# Interface mutations in an antibody Fv against a RelE/StbE toxin

The target was a RelE/StbE-family mRNA interferase toxin of a type II toxin-antitoxin system, from Nephila pilipes, or possibly one domain of it. Its site was largely helical and mixed charged with hydrophobic side chains.

Target sequence: MVLALHFATKRVRQSLHDFPVRIQRKFEDSLSLLRIDPFAGKRLTGKLAGYWSMRVTHSCRILYTFDSETLCVHRMAYHKRAYQ

Starting Fv: VH: EVQLQESGPSLVKPSQTLSLTCSVTGDSIANDLWSWIRKFPGNKLEYMGYILPTGSTSYHPSLKSRISITRDTSKNQHYLQLSSVTTEDTATYYCANLSLIYWGEGTLVTVSA VL: DIVLTQSPATLSVTPGDSVSLSCRASQSVDKSLHWYQQKSHESPRLLIRYASTRLSGIPSRFSGSGSGTDFTLSINSVETEDFGMYFCQQYSGGLFTFGGGTKLEIK

Computed backbone of the complex, before any changes:
């Protein structure tokens, strides 16, 4: 079973287009893999407990949550801004 | 129902390129993620690599110099090429989707002089 | 790279016995650990996803447990159709790996 992909807001979905096309492809690739196995990312702690992070490139991250049916993307950003 | 079928030669000589085809029915390959796995004599499984909807590939590090996974959406097929084979490449080769729910029947490939 | 170590290599049992198969990861994989069965002359079959989630159609005698590095597949009251190979598998860092397998055979 493959998780349904949702974005927390339309702004989050649209933020993908702020990246160069080659980076957009890398985000899309990472999302395809997370829909198969959302535990493959890194579980976050502290103020971000309950959230997960996936490294897309050396400088880009996906911040997400999931349940048994859905993968929810909360942010796609360069590393310095992914957790703000 | 999604079904996968491997096809290709069952005997390949050392130094040649092993070429296999995975034919998919019951869904479009553009809608899923596709991978190749092999099982060696002695019941060891090795995950070889995958191809993503974008066309990006990922390969097992030990195979990276010799492996190519490609696809043809119009034929609903994906392909494995493994170059410079040796007898150690003798195995049963499977295609599968990335979630490893749908598997082909497997095809035994023997590499022998 | 993450290494999955399965033990025992071979487990000989009589139908009706209850058994546990072990998979240990060299680093934490959280719940990214999946179990497959492969009978002779068949393709592998996914039994358990995410350490403990049984797939539809898999008999309830199969159960999985664990998180992090230590994982167990349990079979309550082994049936004759259960004999074969069992593999654990994980996905981490873009690399899928299998354990070495446990052969479940009739005593």
């Amino acid at each position: 079973m493959v998780l349904a992909l949702h974005f927390a807001t339309k702004r989050v979905r649209q933020s993908l287009h702020d990246f160069p096309v080659r980076i957009q492809r890398k985000f899309e690739d990472s999302l395809s893999l997370l829909r198969i196995d959302p535990f493959a990312g890194k579980r976050l702690t502290g103020k971000l407990a309950g959230y997960w992070s996936m490294r897309v490139t050396h400088s880009c991250r996906i911040l997400y949550t999931f349940d048994s049916e859905t993968l929810c993307v909360h942010r796609m950003a360069y590393h310095k801004r992914a957790y703000q | 129902e999604v079904q996968l079928q491997e096809s290709g030669p069952s005997l390949v000589k050392p130094s040649q390129t092993l070429s296999l085809t995975c034919s998919v029915t019951g869904d479009s390959i553009a809608n899923d993620l596709w991978s190749w796995i092999r099982k060696f004599p002695g019941n060891k499984l090795e995950y070889m690599g995958y191809i993503l909807p974008t066309g990006s590939t990922s390969y097992h590090p030990s195979l990276k110099s010799r492996i190519s996974i490609t696809r043809d959406t119009s034929k609903n097929q994906h392909y494995l090429q493994l170059s410079s084979v040796t007898t150690e490449d003798t195995a049963t080769y499977y295609c599968a989707n990335l979630s490893l729910i749908y598997w082909g029947e497997g095809t035994l490939v023997t590499v022998s002089a | 790279d993450i290494v999955l170590t399965q033990s025992p290599a071979t487990l000989s049992v009589t139908p009706g016995d209850s058994v546990s198969l072990s998979c240990r990861a060299s680093q934490s994989v959280d719940k990214s650990l999946h179990w497959y069965q492969q009978k002779s002359h068949e393709s592998p079959r996914l039994l358990i996803r995410y350490a403990s989630t049984r797939l539809s159609g898999i008999p309830s005698r199969f159960s999985g447990s664990g998180s992090g590095t230590d994982f167990t597949l349990s079979i309550n009251s082994v049936e004759t159709e259960d004999f074969g190979m069992y593999f654990c598998q994980q996905y981490s860092g873009g690399l899928f790996t299998f354990g070495g397998g446990t052969k479940l055979e009739i005593k």

All structures and binding changes were computed, and none was checked by experiment. Residues labelled HC (heavy chain) or LC (light chain) belong to the antibody, numbered sequentially along each chain; all others belong to the target.

Initially, the HC covered the target from Arg25 to Ile36, while the LC gathered around Asp37 and Phe39. Each mutant was built on and compared with the baseline, the best design up to that point.

## HC Pro53→Asp and LC Ser32→Asn

When HC Pro53→Asp and LC Ser32→Asn were applied, predicted binding weakened sharply. HC Pro53 had grazed the target's Ser32, while LC Ser32 had hydrogen-bonded to Asp37 and rested against Phe39. The mutant could not be placed reliably; a loosened HC loop or a crowded Asp37 might have been responsible.

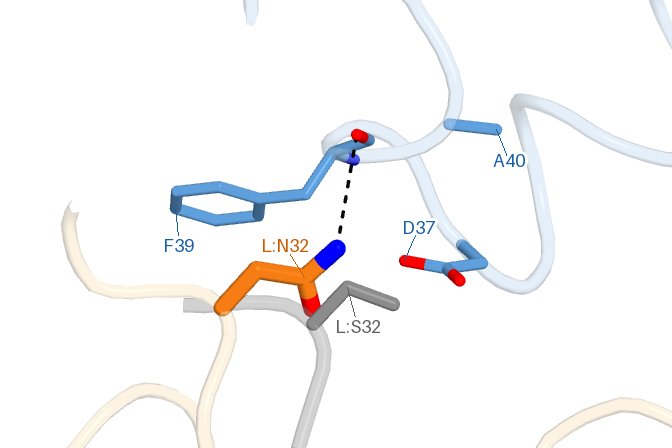
LC Ser32→Asn beside Asp37, Phe39 and Ala40, with the old side chain gray, the new one orange and target residues blue. The close-ups each come from a single predicted structure, whose polar contacts are dashed; only those that persist from model to model count as bonds in the text.

## HC Gly55→Asp and HC Ser56→His

Computed affinity following HC Gly55→Asp and HC Ser56→His turned out lower. The serine had hydrogen-bonded to Arg25 and Asp29; histidine lay against both but bonded only to Asp29. HC Asp55 found no stable partner where glycine had brushed Arg25, and HC Thr54 stopped packing there. A poorer hold on Arg25 plausibly explained the decline.

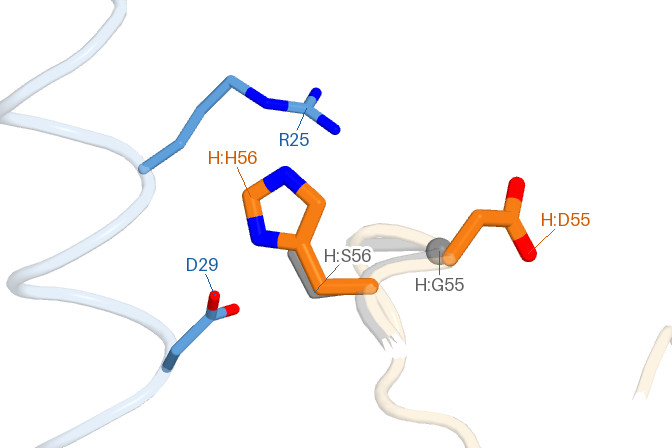
HC Ser56→His and HC Gly55→Asp near Arg25 and Asp29.

## HC Pro53→Ser and LC Lys31→Asp

Together, HC Pro53→Ser and LC Lys31→Asp pushed predicted binding far downward, leaving no dependable pose. The proline had made little contact, but LC Lys31 had lain against Phe39. Aspartate lacks lysine's long aliphatic stem and may have covered that ring poorly.

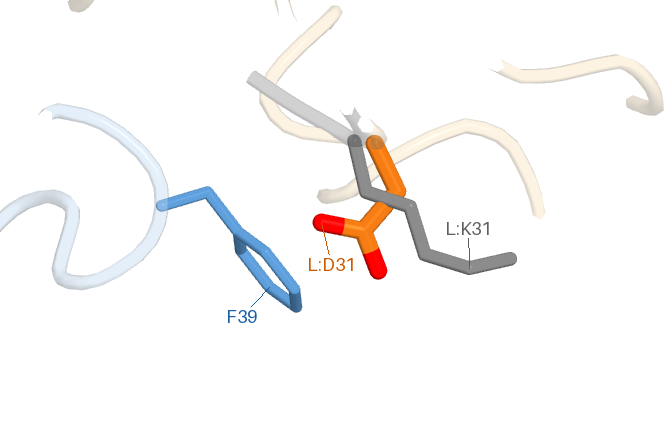
LC Lys31→Asp beside Phe39, overlaid on the baseline pose.

## HC Leu33→Ile and LC His34→Ser

The mutant with HC Leu33→Ile and LC His34→Ser was modelled as much looser than the baseline, and its placement was uncertain. The leucine had packed against the target's Ser32 and Ile36, and the histidine had hydrogen-bonded to Asp37. Serine may have been too short to reach that carboxylate.

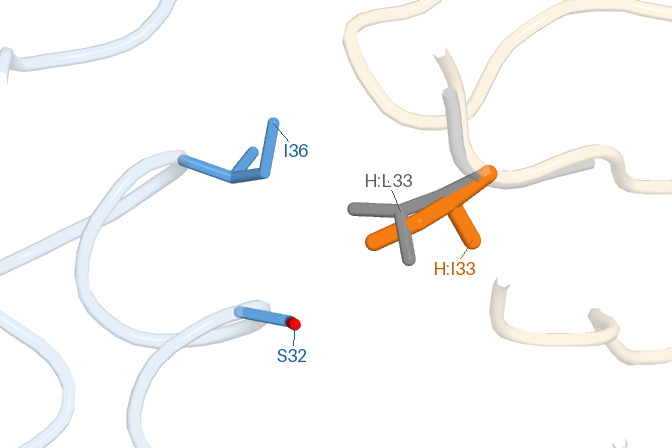
HC Leu33→Ile near the target's Ser32 and Ile36, overlaid on the baseline pose.

## HC Ser99→Tyr and LC Lys31→His

Versus the baseline, HC Ser99→Tyr with LC Lys31→His was predicted to bind far worse. No convincing complex emerged. Tyrosine may have lacked room where serine had just reached Ile36, or histidine may have fitted Phe39 less well than the flexible lysine.

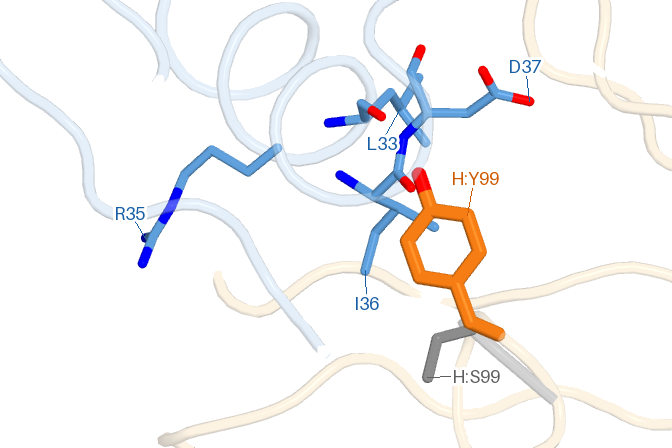
HC Ser99→Tyr near the target's Leu33, Arg35, Ile36 and Asp37, overlaid on the baseline pose.

## HC Leu33→Met and HC Ser56→Pro

With HC Leu33→Met and HC Ser56→Pro in place, binding was expected to weaken greatly, and the pose was unresolved. Methionine preserved hydrophobic character at a position that had faced Ile36. Proline, however, had no hydroxyl to offer Arg25 and Asp29 and could have distorted CDR-H2.

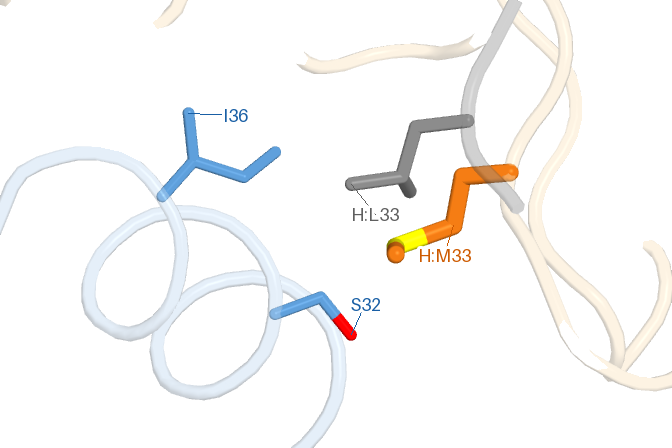
HC Leu33→Met beside the target's Ser32 and Ile36.

## HC Leu33→Ser and LC Tyr91→Lys

Predicted affinity after HC Leu33→Ser and LC Tyr91→Lys came out higher, and this mutant became the baseline. HC Ser33 gave up leucine's packing on the target's Ser32 and Ile36. LC Lys91 lay against Ile36 and Asp37, whereas tyrosine had touched the target's Leu33 and Ala40.

Packing also appeared between HC Ile101 and Met1, LC Asp30 and Arg43, and LC Phe96 and Ile36, although LC Arg49 lost its hydrogen bond to the Met1 backbone. Positive charge near Asp37 may have helped, as may reduced bulk, but neither mutation was tested alone.

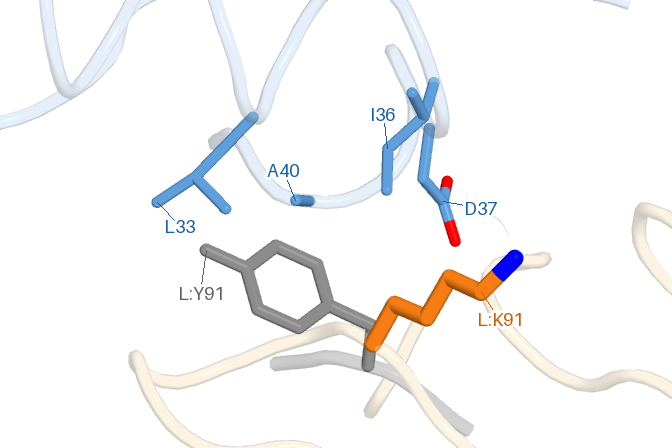
LC Tyr91→Lys among the target's Leu33, Ile36, Asp37 and Ala40.

## HC Ser56→Gln and LC Arg49→Trp

Combining HC Ser56→Gln with LC Arg49→Trp drove computed binding steeply downward, with no trustworthy pose. Glutamine may have been too long to reproduce serine's bonds to Arg25 and Asp29. In the framework, tryptophan put a rigid ring where a flexible cation had skimmed Met1.

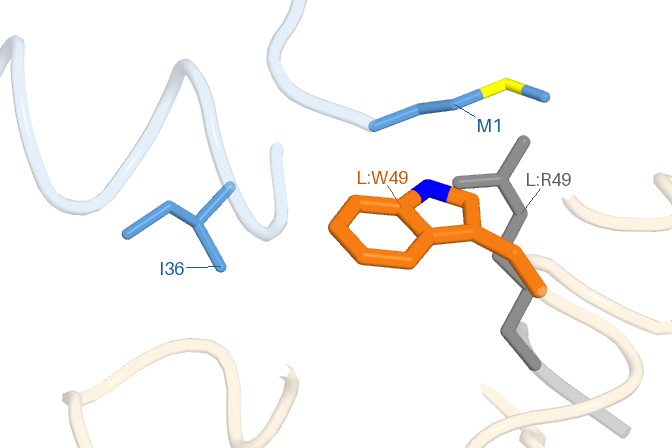
LC Arg49→Trp near Met1 and Ile36.

## HC Thr54→Tyr and LC Ser92→Asp

The pairing of HC Thr54→Tyr and LC Ser92→Asp was predicted to be far looser than the baseline. Threonine had packed on Arg25 and Asp29, with a backbone hydrogen bond to the former and a hydrogen bond to the latter. Tyrosine kept the packing and added Glu28, but bonded only to Asp29, through the backbone. LC Asp92 grazed Phe39 and Trp52 instead of Ala40.

Neighbouring CDR-H2 residues gained contacts, while LC Asp30 lost its packing on Arg43 and Trp52, and LC Lys31 left Phe39. The gains apparently did not offset these losses.

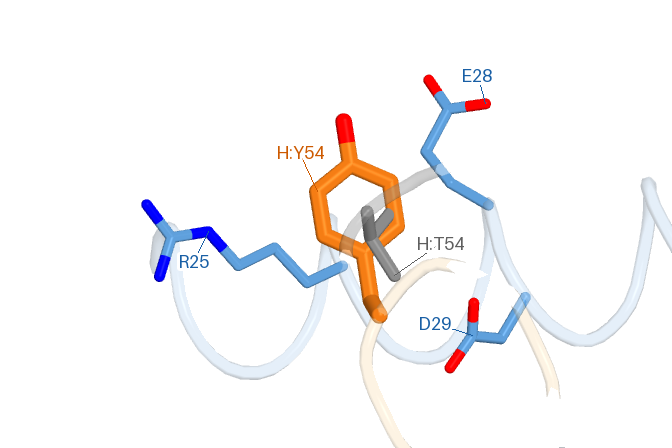
HC Thr54→Tyr beside Arg25, Glu28 and Asp29.

## HC Ser56→Phe and HC Ile101→Pro

Relative to the baseline, HC Ser56→Phe with HC Ile101→Pro bound much worse in the prediction and had no reliable orientation. Phenylalanine could not replace the hydroxyl serving Arg25 and Asp29, while proline may have reshaped CDR-H3 where isoleucine had met Met1.

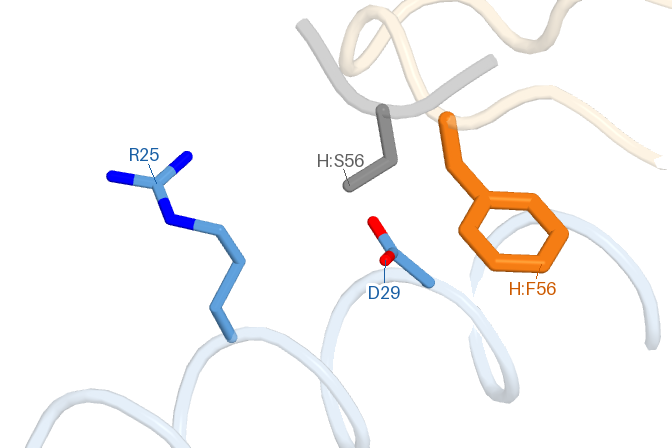
HC Ser56→Phe beside Arg25 and Asp29.

## HC Leu52→Tyr and LC Ser32→Asp

Once HC Leu52→Tyr and LC Ser32→Asp were introduced, modelled binding weakened severely and the pose became uncertain. Tyrosine may have crowded Asp29, against which leucine had packed. Aspartate exchanged a hydrogen-bond donor to Asp37 for a like charge, probably inviting repulsion.

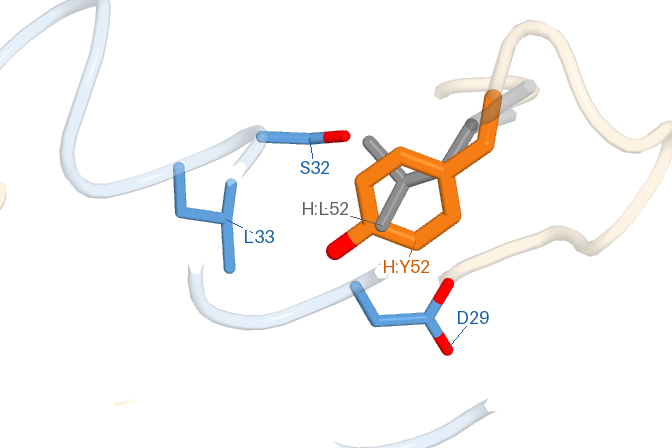
HC Leu52→Tyr near the target's Asp29, Ser32 and Leu33, overlaid on the baseline pose.

## LC His34→Tyr and LC Ser92→Lys

Affinity following LC His34→Tyr and LC Ser92→Lys was computed to be higher, and both mutations were carried forward. Tyrosine retained histidine's hydrogen bond to Asp37 and also packed against it. Where serine had barely reached Ala40, lysine lay against it and hydrogen-bonded to the backbone of Phe39 and Gly41, a role suited to a long donor.

LC Arg49 regained its bond to the Met1 backbone. These additions presumably outweighed the loss of LC Asp30's salt bridge and packing with Arg43, and of LC Ser32's contact with Phe39.

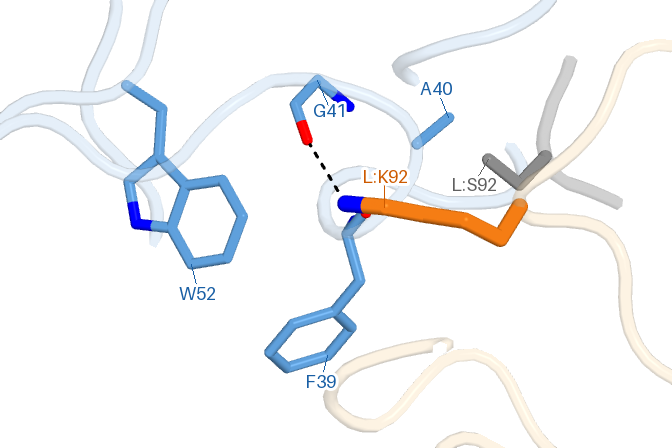
LC Ser92→Lys near Phe39, Ala40, Gly41 and Trp52.

## HC Leu52→His and HC Gly55→Gln

Jointly, HC Leu52→His and HC Gly55→Gln sent predicted binding a long way downward. Without a credible complex, the cause remained unclear. A polar ring may have packed poorly where leucine had met Asp29, or the loop near Arg25 may have needed glycine's flexibility.

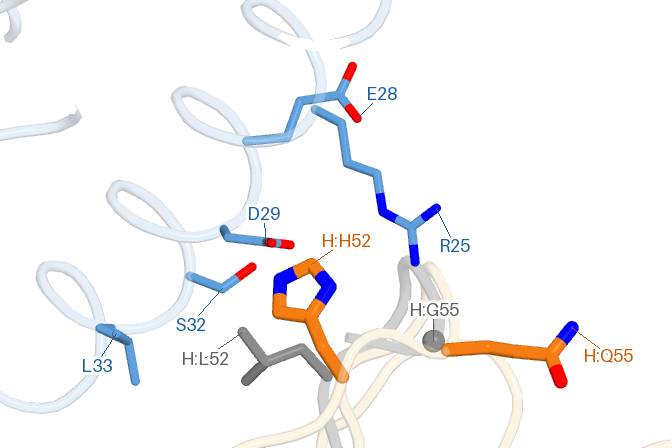
HC Leu52→His and HC Gly55→Gln near the target's Arg25, Glu28, Asp29, Ser32 and Leu33, overlaid on the baseline pose.

## LC Ser32→Asn and LC Lys92→Asp

The mutant carrying LC Ser32→Asn and LC Lys92→Asp was expected to be far looser than the baseline and could not be positioned with confidence. Aspartate lacked lysine's reach and its ability to donate hydrogen bonds to the Phe39 and Gly41 backbone. Asparagine may also have disturbed the bond to Asp37.

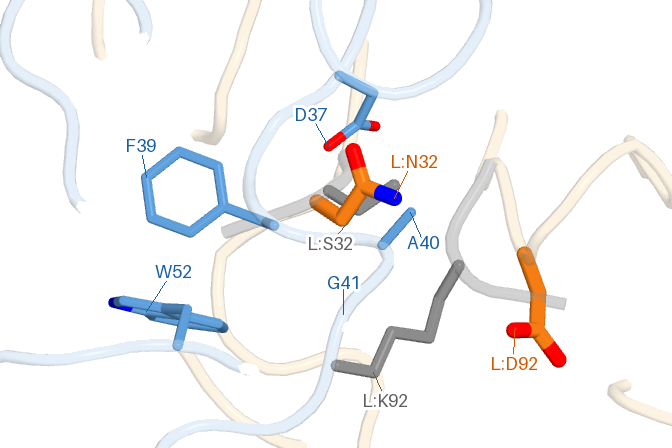
LC Lys92→Asp and LC Ser32→Asn near Asp37, Phe39, Ala40, Gly41 and Trp52, overlaid on the baseline pose.

## HC Gly55→Phe and HC Ser56→Asn

Against the baseline, HC Gly55→Phe with HC Ser56→Asn was predicted to bind worse. Asparagine kept serine's hydrogen bond to Asp29 but not that to Arg25. Phenylalanine made no lasting contact, and HC Thr54 again ceased packing on Arg25, suggesting that this arginine was best held by a compact loop.

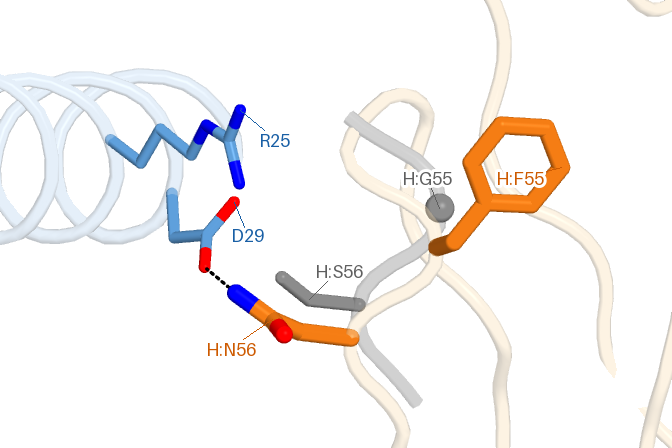
HC Ser56→Asn and HC Gly55→Phe near Arg25 and Asp29.

## HC Tyr50→Phe and HC Leu52→Trp

When HC Tyr50→Phe and HC Leu52→Trp were applied, computed binding fell steeply and no firm pose remained. Phenylalanine retained the ring that had packed on the target's Leu33, but lacked the hydroxyl. Tryptophan, like the other rings tried at HC position 52, may have fitted poorly against Asp29.

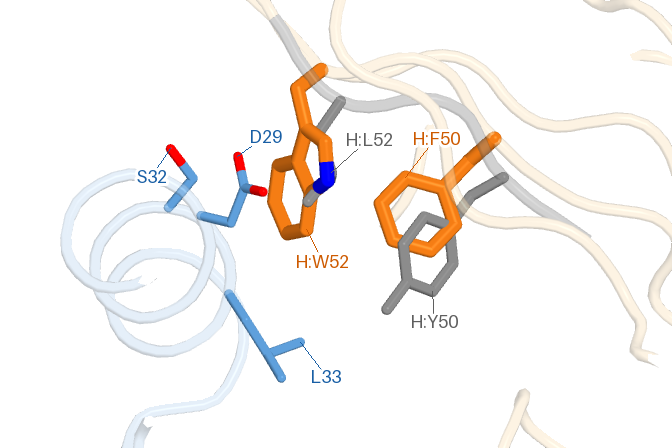
HC Leu52→Trp and HC Tyr50→Phe near the target's Asp29, Ser32 and Leu33.

## The resulting design and the target's preferences

The best design combined HC Leu33→Ser with LC His34→Tyr, LC Tyr91→Lys and LC Ser92→Lys. It was predicted to bind far better than the starting Fv, with a confidently modelled interface.

Final Fv: VH: EVQLQESGPSLVKPSQTLSLTCSVTGDSIANDSWSWIRKFPGNKLEYMGYILPTGSTSYHPSLKSRISITRDTSKNQHYLQLSSVTTEDTATYYCANLSLIYWGEGTLVTVSA VL: DIVLTQSPATLSVTPGDSVSLSCRASQSVDKSLYWYQQKSHESPRLLIRYASTRLSGIPSRFSGSGSGTDFTLSINSVETEDFGMYFCQQKKGGLFTFGGGTKLEIK

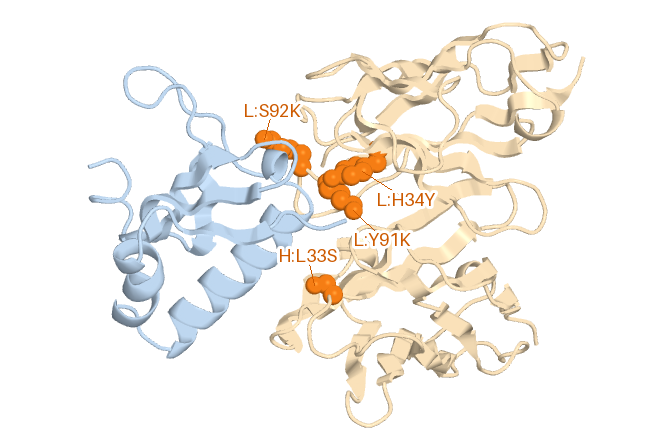
The final complex, with the target pale blue, the binder pale orange and side chains that differ from the start as orange spheres.

Because mutations came in pairs, individual preferences remained inferences. Around Asp37, the predictions favored hydrogen-bond donors and positive charge: LC Ser32, LC Tyr34 and LC Lys91. They also favored a long donor, LC Lys92, reaching the Phe39 and Gly41 backbone. Arg25 and Asp29 were best served by the small hydroxyl side chains of HC Thr54 and HC Ser56, with glycine between them.

Aromatic and aliphatic packing completed the interface: HC Tyr50 on the target's Leu33, HC Leu52 on Asp29, HC Leu98 on Ile36, HC Ile101 on Met1, and LC Tyr50 and LC Lys31 on Phe39. At HC position 33, a small serine sufficed.

The predictions disfavored mutants with acidic residues at LC positions 31, 32 or 92, rings at HC position 52, larger side chains at HC positions 54 to 56, or replacements for HC Pro53.